A nanobody against a bacterial rhodanese-related sulfurtransferase

The binder covers a patch of strands and neighbouring loops on a bacterial rhodanese-related sulfurtransferase, where hydrophobic side chains mix with acidic and basic ones.

Target sequence: MDALQELQRWYRSQCDGDWEHGCGVEIGTLDNPGWRVSINLVDTDLAEQPFAEVQRLEHETDWIHCRVRDGKWEGHGGPFMLEEILRTFLAWAAQSQTV

Starting nanobody: QVQLQESGGGLVMTGGSLRLSCAVSGRTFIIGVIAWFRQAPGKEREFVSGMKWGSGSAYSADSVKDRFTISRDKTKNTVYLQMNSLKPEDTAVYYCAARPPWDSDGYGWSSDYAYWGQGTQVTVSS

This is the structural model for those sequences.
């Protein structure tokens, strides 16, 4: 339910003694202002999973842009959007649990 | 969704100065970096000077860093390029360009910029 707890569970599920040493999940701020989330997908369950780009650019505080590029899932958004960025990733990551 | 319009180009003698302006309109909150590029005839477009939109932190190419200054008037949504001590090799079309915050860190290559102005000609004569 809690996005941070779900992110922690996903992160732990990908840890194999090697992947987590390559900056697996990074969260930071933007000068705009806003938030940036970068998640390394190489050697994860999600490495080959397609992601449809998410883009809502209507409001300066509530904008969001998410995509997969260069083996990373990247989310960017306005100052109020960190949880929405994380939930966008987690909803997509949950789709990989089809078996 | 972001529009950019350059002005202030013209003919100037070696050693002279010009100030270029870039008027920025539209959804300016999706700008991560704004920059000046230039292209001389027959050459590739090259980075000149750039600024992070939020903080105003600036970076200029080594060839111009002591002579060119990028600045911004926050109240007018206008970015300037002050060009001093101009040389004939500064002759080019100068472009204002912007990239969103999700298109990588730093100032990048011209292919990383999503929004471009039409350009303004600067000609430096001997």

All structures and binding effects here are computed, and none has been tested experimentally. Numbering is sequential along each chain, not an antibody scheme. Residues belong to the binder unless marked as the target's, and CDR1 to CDR3 are its binding loops. Each variant is built from and compared with the incumbent, the best design so far.

Problem 1. P101 in CDR3 rests against target L30, N32 and W63, and its backbone hydrogen-bonds to target H76. Is the P101->Y variant predicted to be better, worse or tied?

Solution. Worse, so the starting design stays. The model cannot place this variant reliably, leaving the cause unclear.

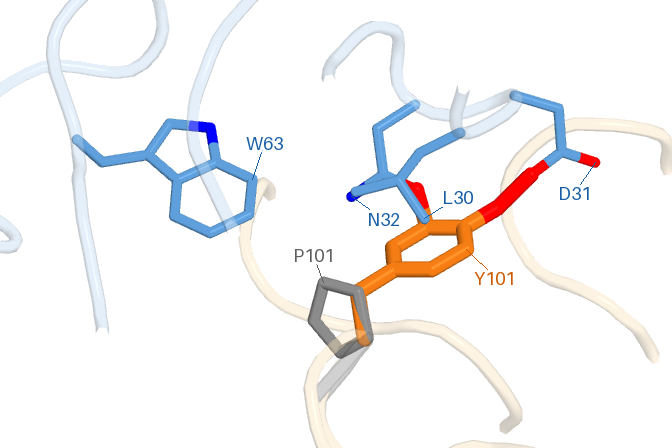
P101->Y, with the old side chain gray, the new one orange, and target L30, D31, N32 and W63 blue. Only one of the repeated predictions is pictured each time, with dashes for its possible hydrogen bonds; a bond that most other predictions lack is treated as absent in the text.

Problem 2. Does R27->Y/F29->Y/V33->I/K52->R help or hurt predicted binding? In CDR1, R27 contacts target L57 and salt-bridges target E58, F29 lies against target L57, H59, E60 and W63, and V33 has no steady contact. K52 in CDR2 grazes target D31.

Solution. It helps, and becomes the incumbent. Y27 trades its polar bonds for packing on target L57 and E58. Y29 adds hydrogen bonds to the target backbone at L57, E58 and H59, R52 salt-bridges target D31, and I30 now reaches target W63. I33 stays out of contact. The new bonds plausibly contribute, but no change is isolated.

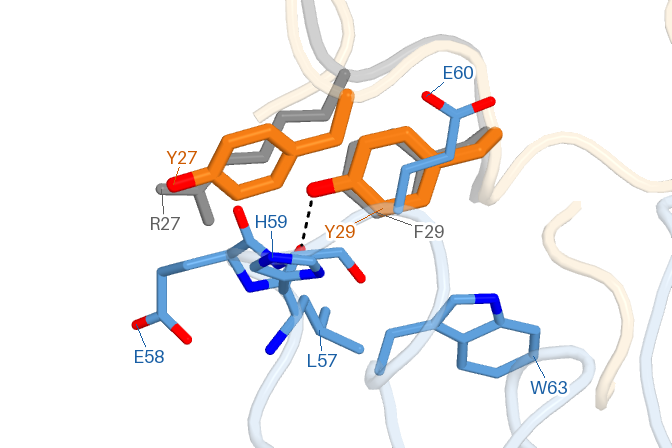
F29->Y and R27->Y beside target L57, E58, H59, E60 and W63.

Problem 3. W102 in CDR3 nestles against target L57, W63, H65 and H76, with a backbone hydrogen bond to target R67. Would W102->Q be expected to mature affinity?

Solution. No, it sharply erodes predicted affinity, and no dependable binding arrangement emerges. Glutamine probably cannot replace the broad aromatic surface.

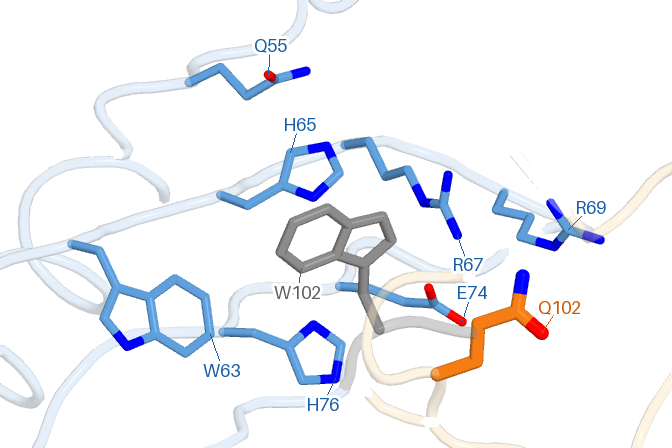
W102->Q among target W63, H65, R67 and H76.

Problem 4. Say what W102->I, replacing that same tryptophan, does to the modelled interaction.

Solution. It loosens the modelled interaction greatly, again leaving the placement uncertain. Hydrophobicity alone seems insufficient, so the ring's size and flatness probably matter. W102 stays.

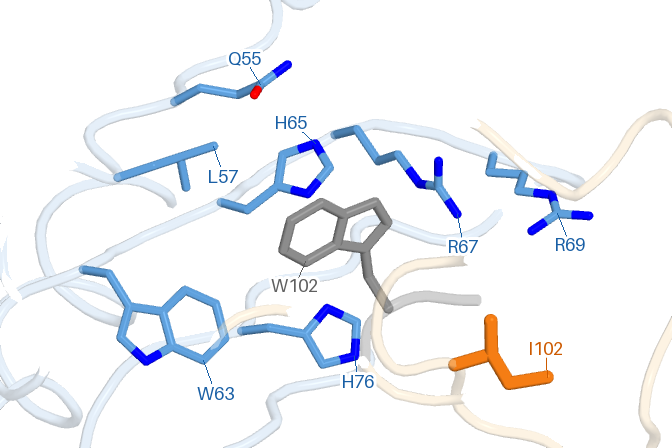
W102->I among target L57, W63, H65 and H76.

Problem 5. In the incumbent, P101 touches target N32 and W63. True or false: P101->Y strengthens predicted binding here.

Solution. True, predicted binding improves, and the change is kept. Y101 packs against target L30, N32 and W63 and hydrogen-bonds to target D31 and the N32 backbone, while Y29 loses its backbone bond to target N32. The same change hurt the starting design, so its value apparently depends on the CDR1 and CDR2 changes adopted since.

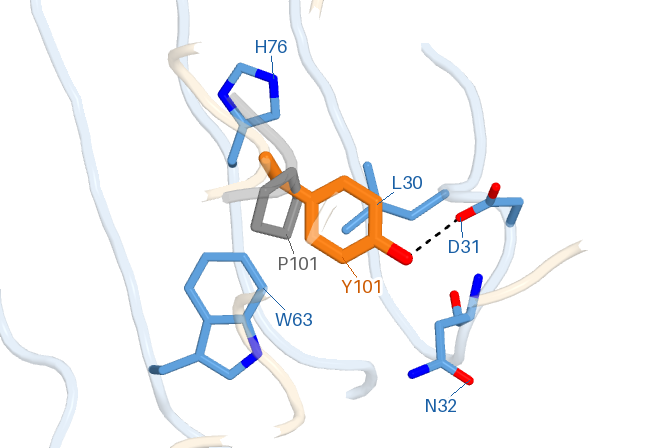
P101->Y beside target L30, D31, N32, W63 and H76.

Problem 6. The budget covers only variants predicted to improve binding. Does Y27->F/Y29->N/Y101->L qualify? Y27 and Y29 hold the target's L57 to E60 loop, and Y101 its L30 to N32 loop.

Solution. It doesn't; predicted binding falls steeply, with no trustworthy pose. Losing two rings and their hydroxyl bonds may undermine both holds.

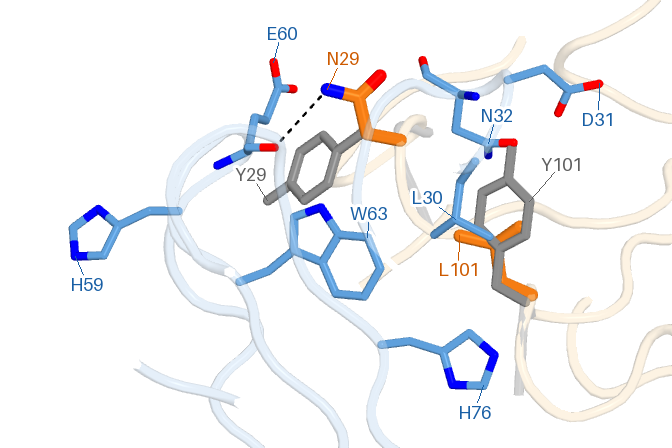
Y29->N and Y101->L near target L30, D31, H59, E60 and W63.

Problem 7. G32 in CDR1 makes no lasting target contact. Tag the prediction for G32->A as better, worse or tie.

Solution. Better, and it carries forward. A32 makes no lasting contact either, but Y101 gains packing on target H76 and loses its bond to the target N32 backbone. Alanine may restrict the loop's flexibility, helping indirectly.

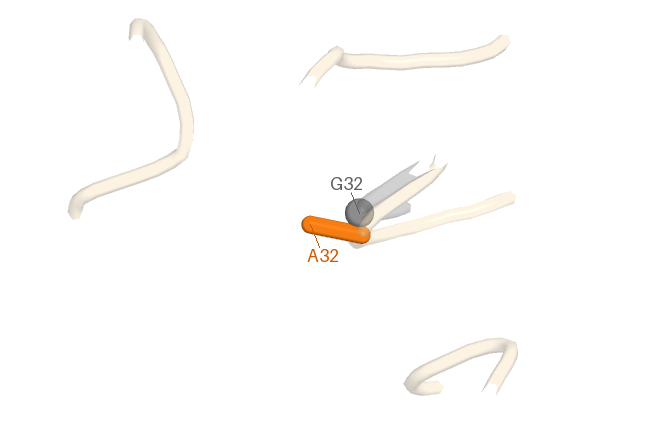
G32->A, with no target residue close enough to draw.

Problem 8. A58 in CDR2 has no steady partner on the target. Does A58->T help or hurt predicted binding?

Solution. Neither, so the incumbent stays. T58 also finds no partner, and S55 stops packing against target D31 at no evident cost.

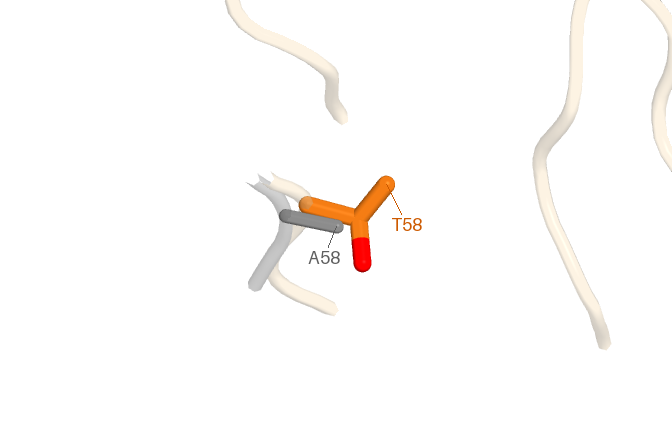
A58->T, with no target residue in drawing range.

Problem 9. I30 in CDR1 touches target L57 and W63, S55 in CDR2 touches target D31, and Y101 engages target L30, D31, W63 and H76. Would I30->R/S55->D/Y101->I be expected to mature affinity?

Solution. No, predicted affinity erodes badly, and the complex becomes uncertain. Possible causes are a charge at a hydrophobic contact, an acid beside target D31, and the missing tyrosine.

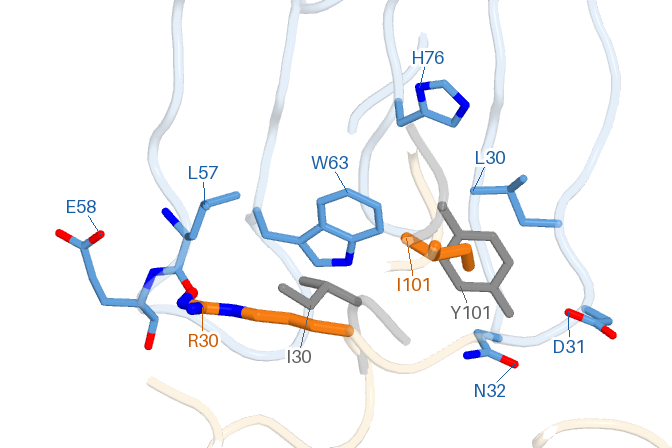
Y101->I and I30->R near target L30, D31, L57, W63 and H76.

Problem 10. Say what Y27->H/W53->Y/G54->H/Y101->N does to the modelled interaction. Y27 leans on target L57 and E58, W53 and G54 in CDR2 brush target N32, and Y101 engages target L30, D31, W63 and H76.

Solution. It loosens the modelled interaction greatly. N101 still touches target L30 and W63 but loses target D31 and H76. H27 packs on and hydrogen-bonds to target L57 but loses target E58. H54 meets target N32, and Y53 has no steady contact. The gains apparently cannot offset the losses.

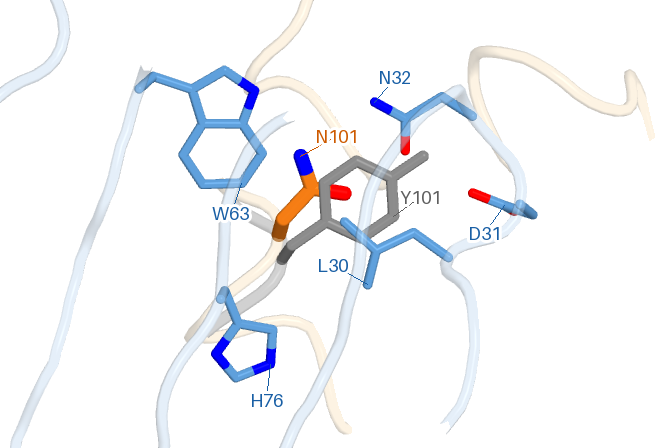
Y101->N beside target L30, D31, N32, W63 and H76.

Problem 11. Y107 in CDR3 has no persistent target contact. True or false: Y107->M strengthens predicted binding.

Solution. False; predicted binding is essentially unchanged, and Y107 stays. M107 is equally uninvolved, and S55 again loses its packing on target D31, suggesting that contact matters little.

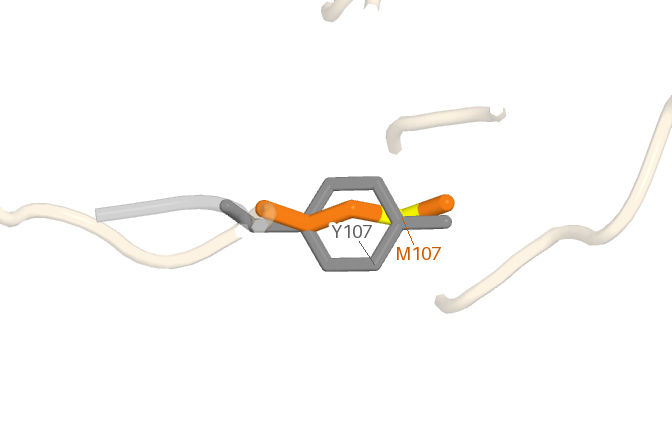
Y107->M, with no target residue near enough to show.

Problem 12. Y27 and Y29 hold the target's L57 to E60 loop, R52 pairs with target D31, and D103 in CDR3 pairs with target R69. Does Y27->N/Y29->A/R52->Q/D103->H qualify for a budget reserved for predicted gains?

Solution. It doesn't; predicted binding drops sharply, and no credible pose remains. Removing two rings and both charged partners probably strips away too much.

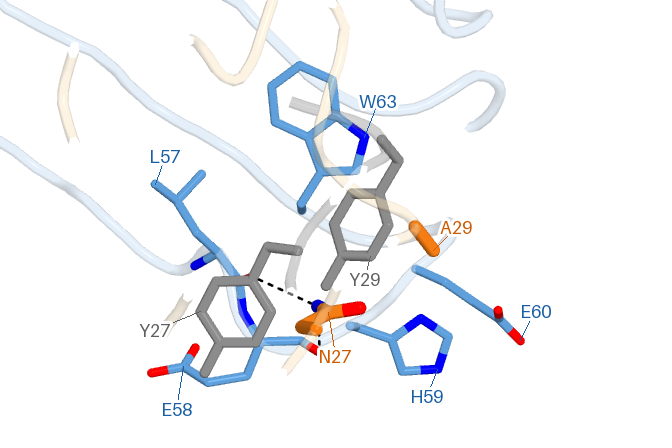
Y29->A and Y27->N beside target L57, E58, H59, E60 and W63.

Problem 13. A58 in CDR2, and R99 and S104 in CDR3, all lack steady target contacts. Tag the prediction for A58->T/R99->I/S104->D as better, worse or tie.

Solution. Better, and this becomes the incumbent. The contacts do not explain it: none of the new residues gains one, and S55 loses its packing on target D31. Since A58->T alone tied, the CDR3 pair may be responsible, perhaps through loop shape or charge.

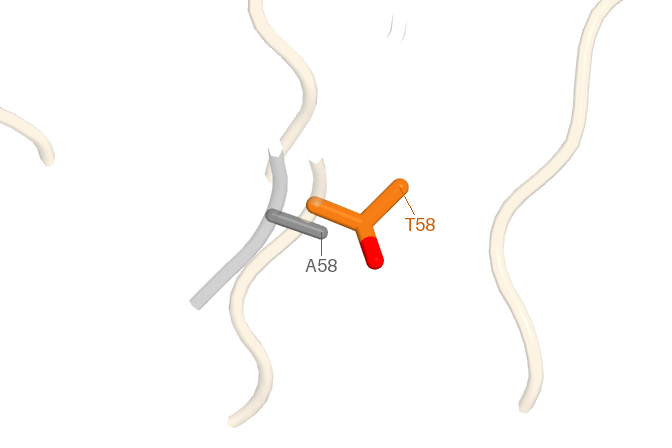
A58->T, with no target residue close enough to draw.

Problem 14. Does Y27->F/Y29->I/G54->S/Y101->F help or hurt predicted binding? Y27 and Y29 cover the target's L57 to E60 loop, G54 skims target D31 and N32, and Y101 hydrogen-bonds to target D31 alongside its packing.

Solution. It hurts severely, leaving no reliable placement. Phenylalanine keeps the ring but lacks the hydroxyl, and I29 has neither, so lost hydrogen bonds are one plausible cause.

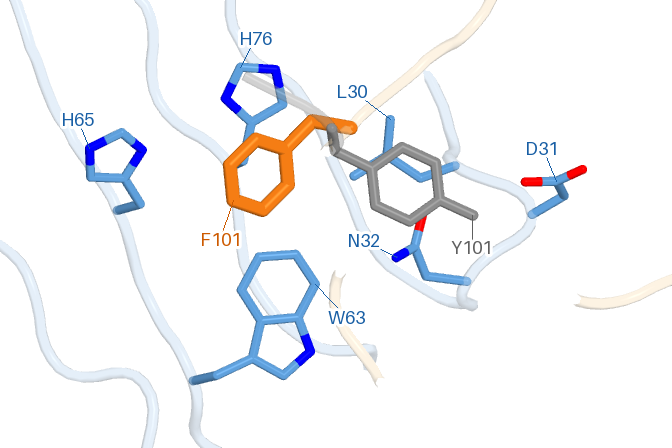
Y101->F among target L30, D31, N32, W63 and H76.

Problem 15. P100, Y107 and W109 in CDR3 make no stable target contacts. Would P100->L/Y107->M/W109->S be expected to mature affinity?

Solution. No, it erodes predicted affinity heavily, and the pose is unresolved. Y107->M alone was neutral earlier, so P100 or W109 may support the shape of CDR3.

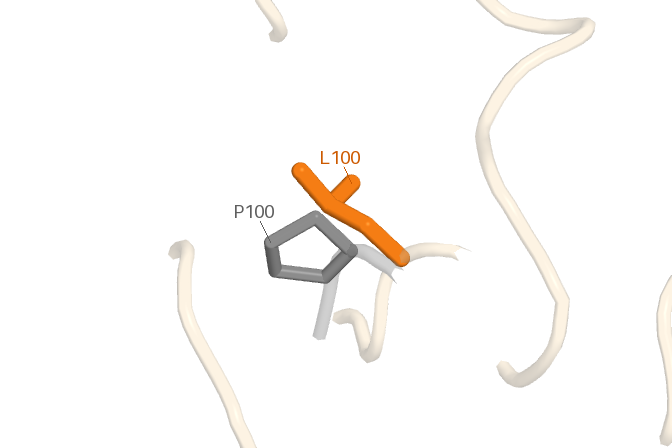
P100->L, with no target residue in drawing range.

Problem 16. Y29 bonds to the target's L57 to H59 backbone, W53 and G54 brush target N32, and D103 salt-bridges target R67 and R69. Say what Y29->V/W53->R/G54->D/D103->G does to the modelled interaction.

Solution. It loosens the modelled interaction drastically, with no convincing complex. Valine and glycine cannot make those side-chain bonds, and D54 may repel target D31.

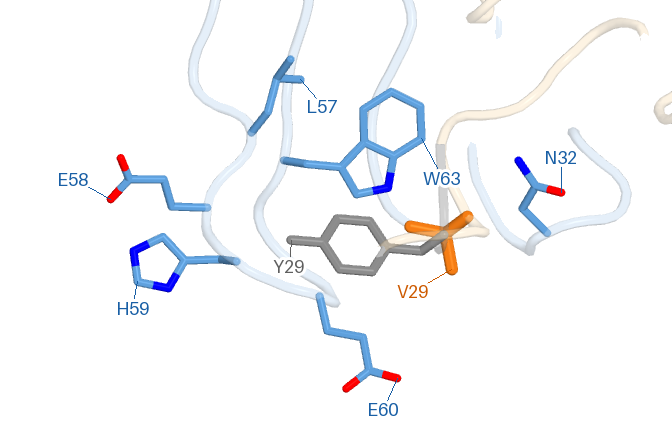
Y29->V beside target L57, E58, H59, E60 and W63.

Problem 17. True or false: Y29->N/S55->V/D103->E strengthens predicted binding. Y29 spans target L57 to E60 and W63, S55 grazes target D31, and D103 pairs with target R67 and R69.

Solution. False; predicted binding gets weaker. E103 keeps both salt bridges and V55 still grazes target D31, but N29 makes only a hydrogen bond to the target E60 backbone. Losing the tyrosine is the likeliest cause.

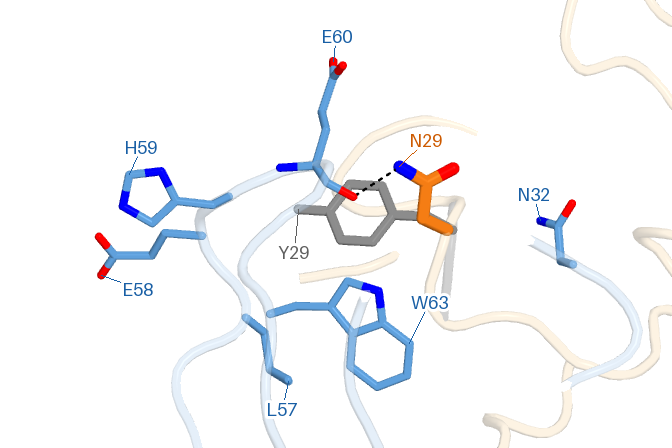
Y29->N beside target L57, E58, H59, E60 and W63.

Problem 18. Y27 packs against target L57 and E58, Y29 bonds to that loop's backbone, and R52 salt-bridges target D31. If only predicted gains are funded, does Y27->R/Y29->F/R52->K qualify?

Solution. It doesn't; predicted binding goes far down. R27 regains its bonds to target L57 and E58, but F29 only packs and K52 scarcely reaches target D31. This undoes variant 2 apart from I33, supporting the value of the other three changes as a group.

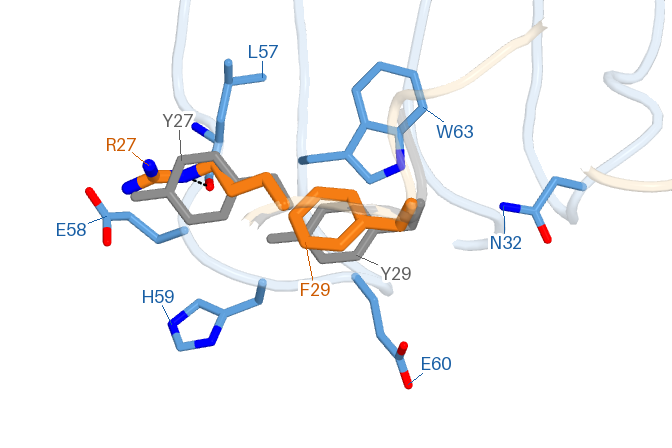
Y29->F and Y27->R beside target L57, E58, H59, E60 and W63.

The best design is variant 13, predicted to bind far better than the start, with a confidently modelled interface. It carries R27->Y/F29->Y/G32->A/V33->I/K52->R/A58->T/R99->I/P101->Y/S104->D.

Final sequence: QVQLQESGGGLVMTGGSLRLSCAVSGYTYIIAIIAWFRQAPGKEREFVSGMRWGSGSTYSADSVKDRFTISRDKTKNTVYLQMNSLKPEDTAVYYCAAIPYWDDDGYGWSSDYAYWGQGTQVTVSS

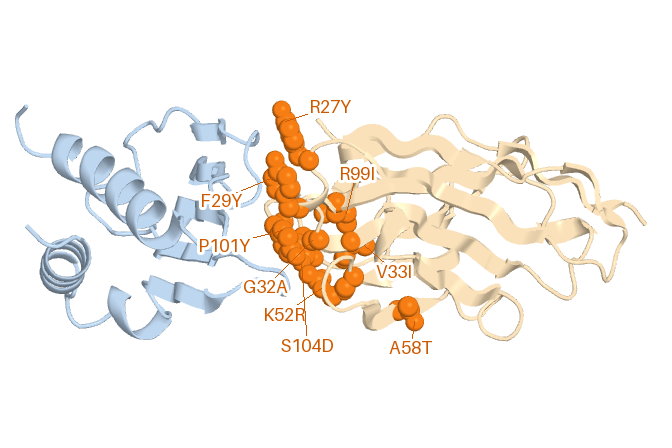
The final complex, with the target pale blue, the binder pale orange, and side chains that differ from the start as orange spheres.

Against this target, the predictions favor aromatic packing supported by matched charges. In CDR1, they favor Y27 on target L57 and E58, hydrophobic I30 on target L57 and W63, and a tyrosine at 29 that both packs and bonds to the target backbone. In CDR3, they favor tryptophan at 102 and, given the accompanying CDR1 and CDR2 changes, a tyrosine at 101 reaching target D31. Arginine at 52 suits that same aspartate, while an acid at 103 suits target R67 and R69.

Away from direct contact, the predictions favor alanine at 32 and the combination of T58, I99 and D104. They disfavor shrinking W102, combinations that remove the interface tyrosines, and replacing P100 and W109 together merely because they do not touch the target.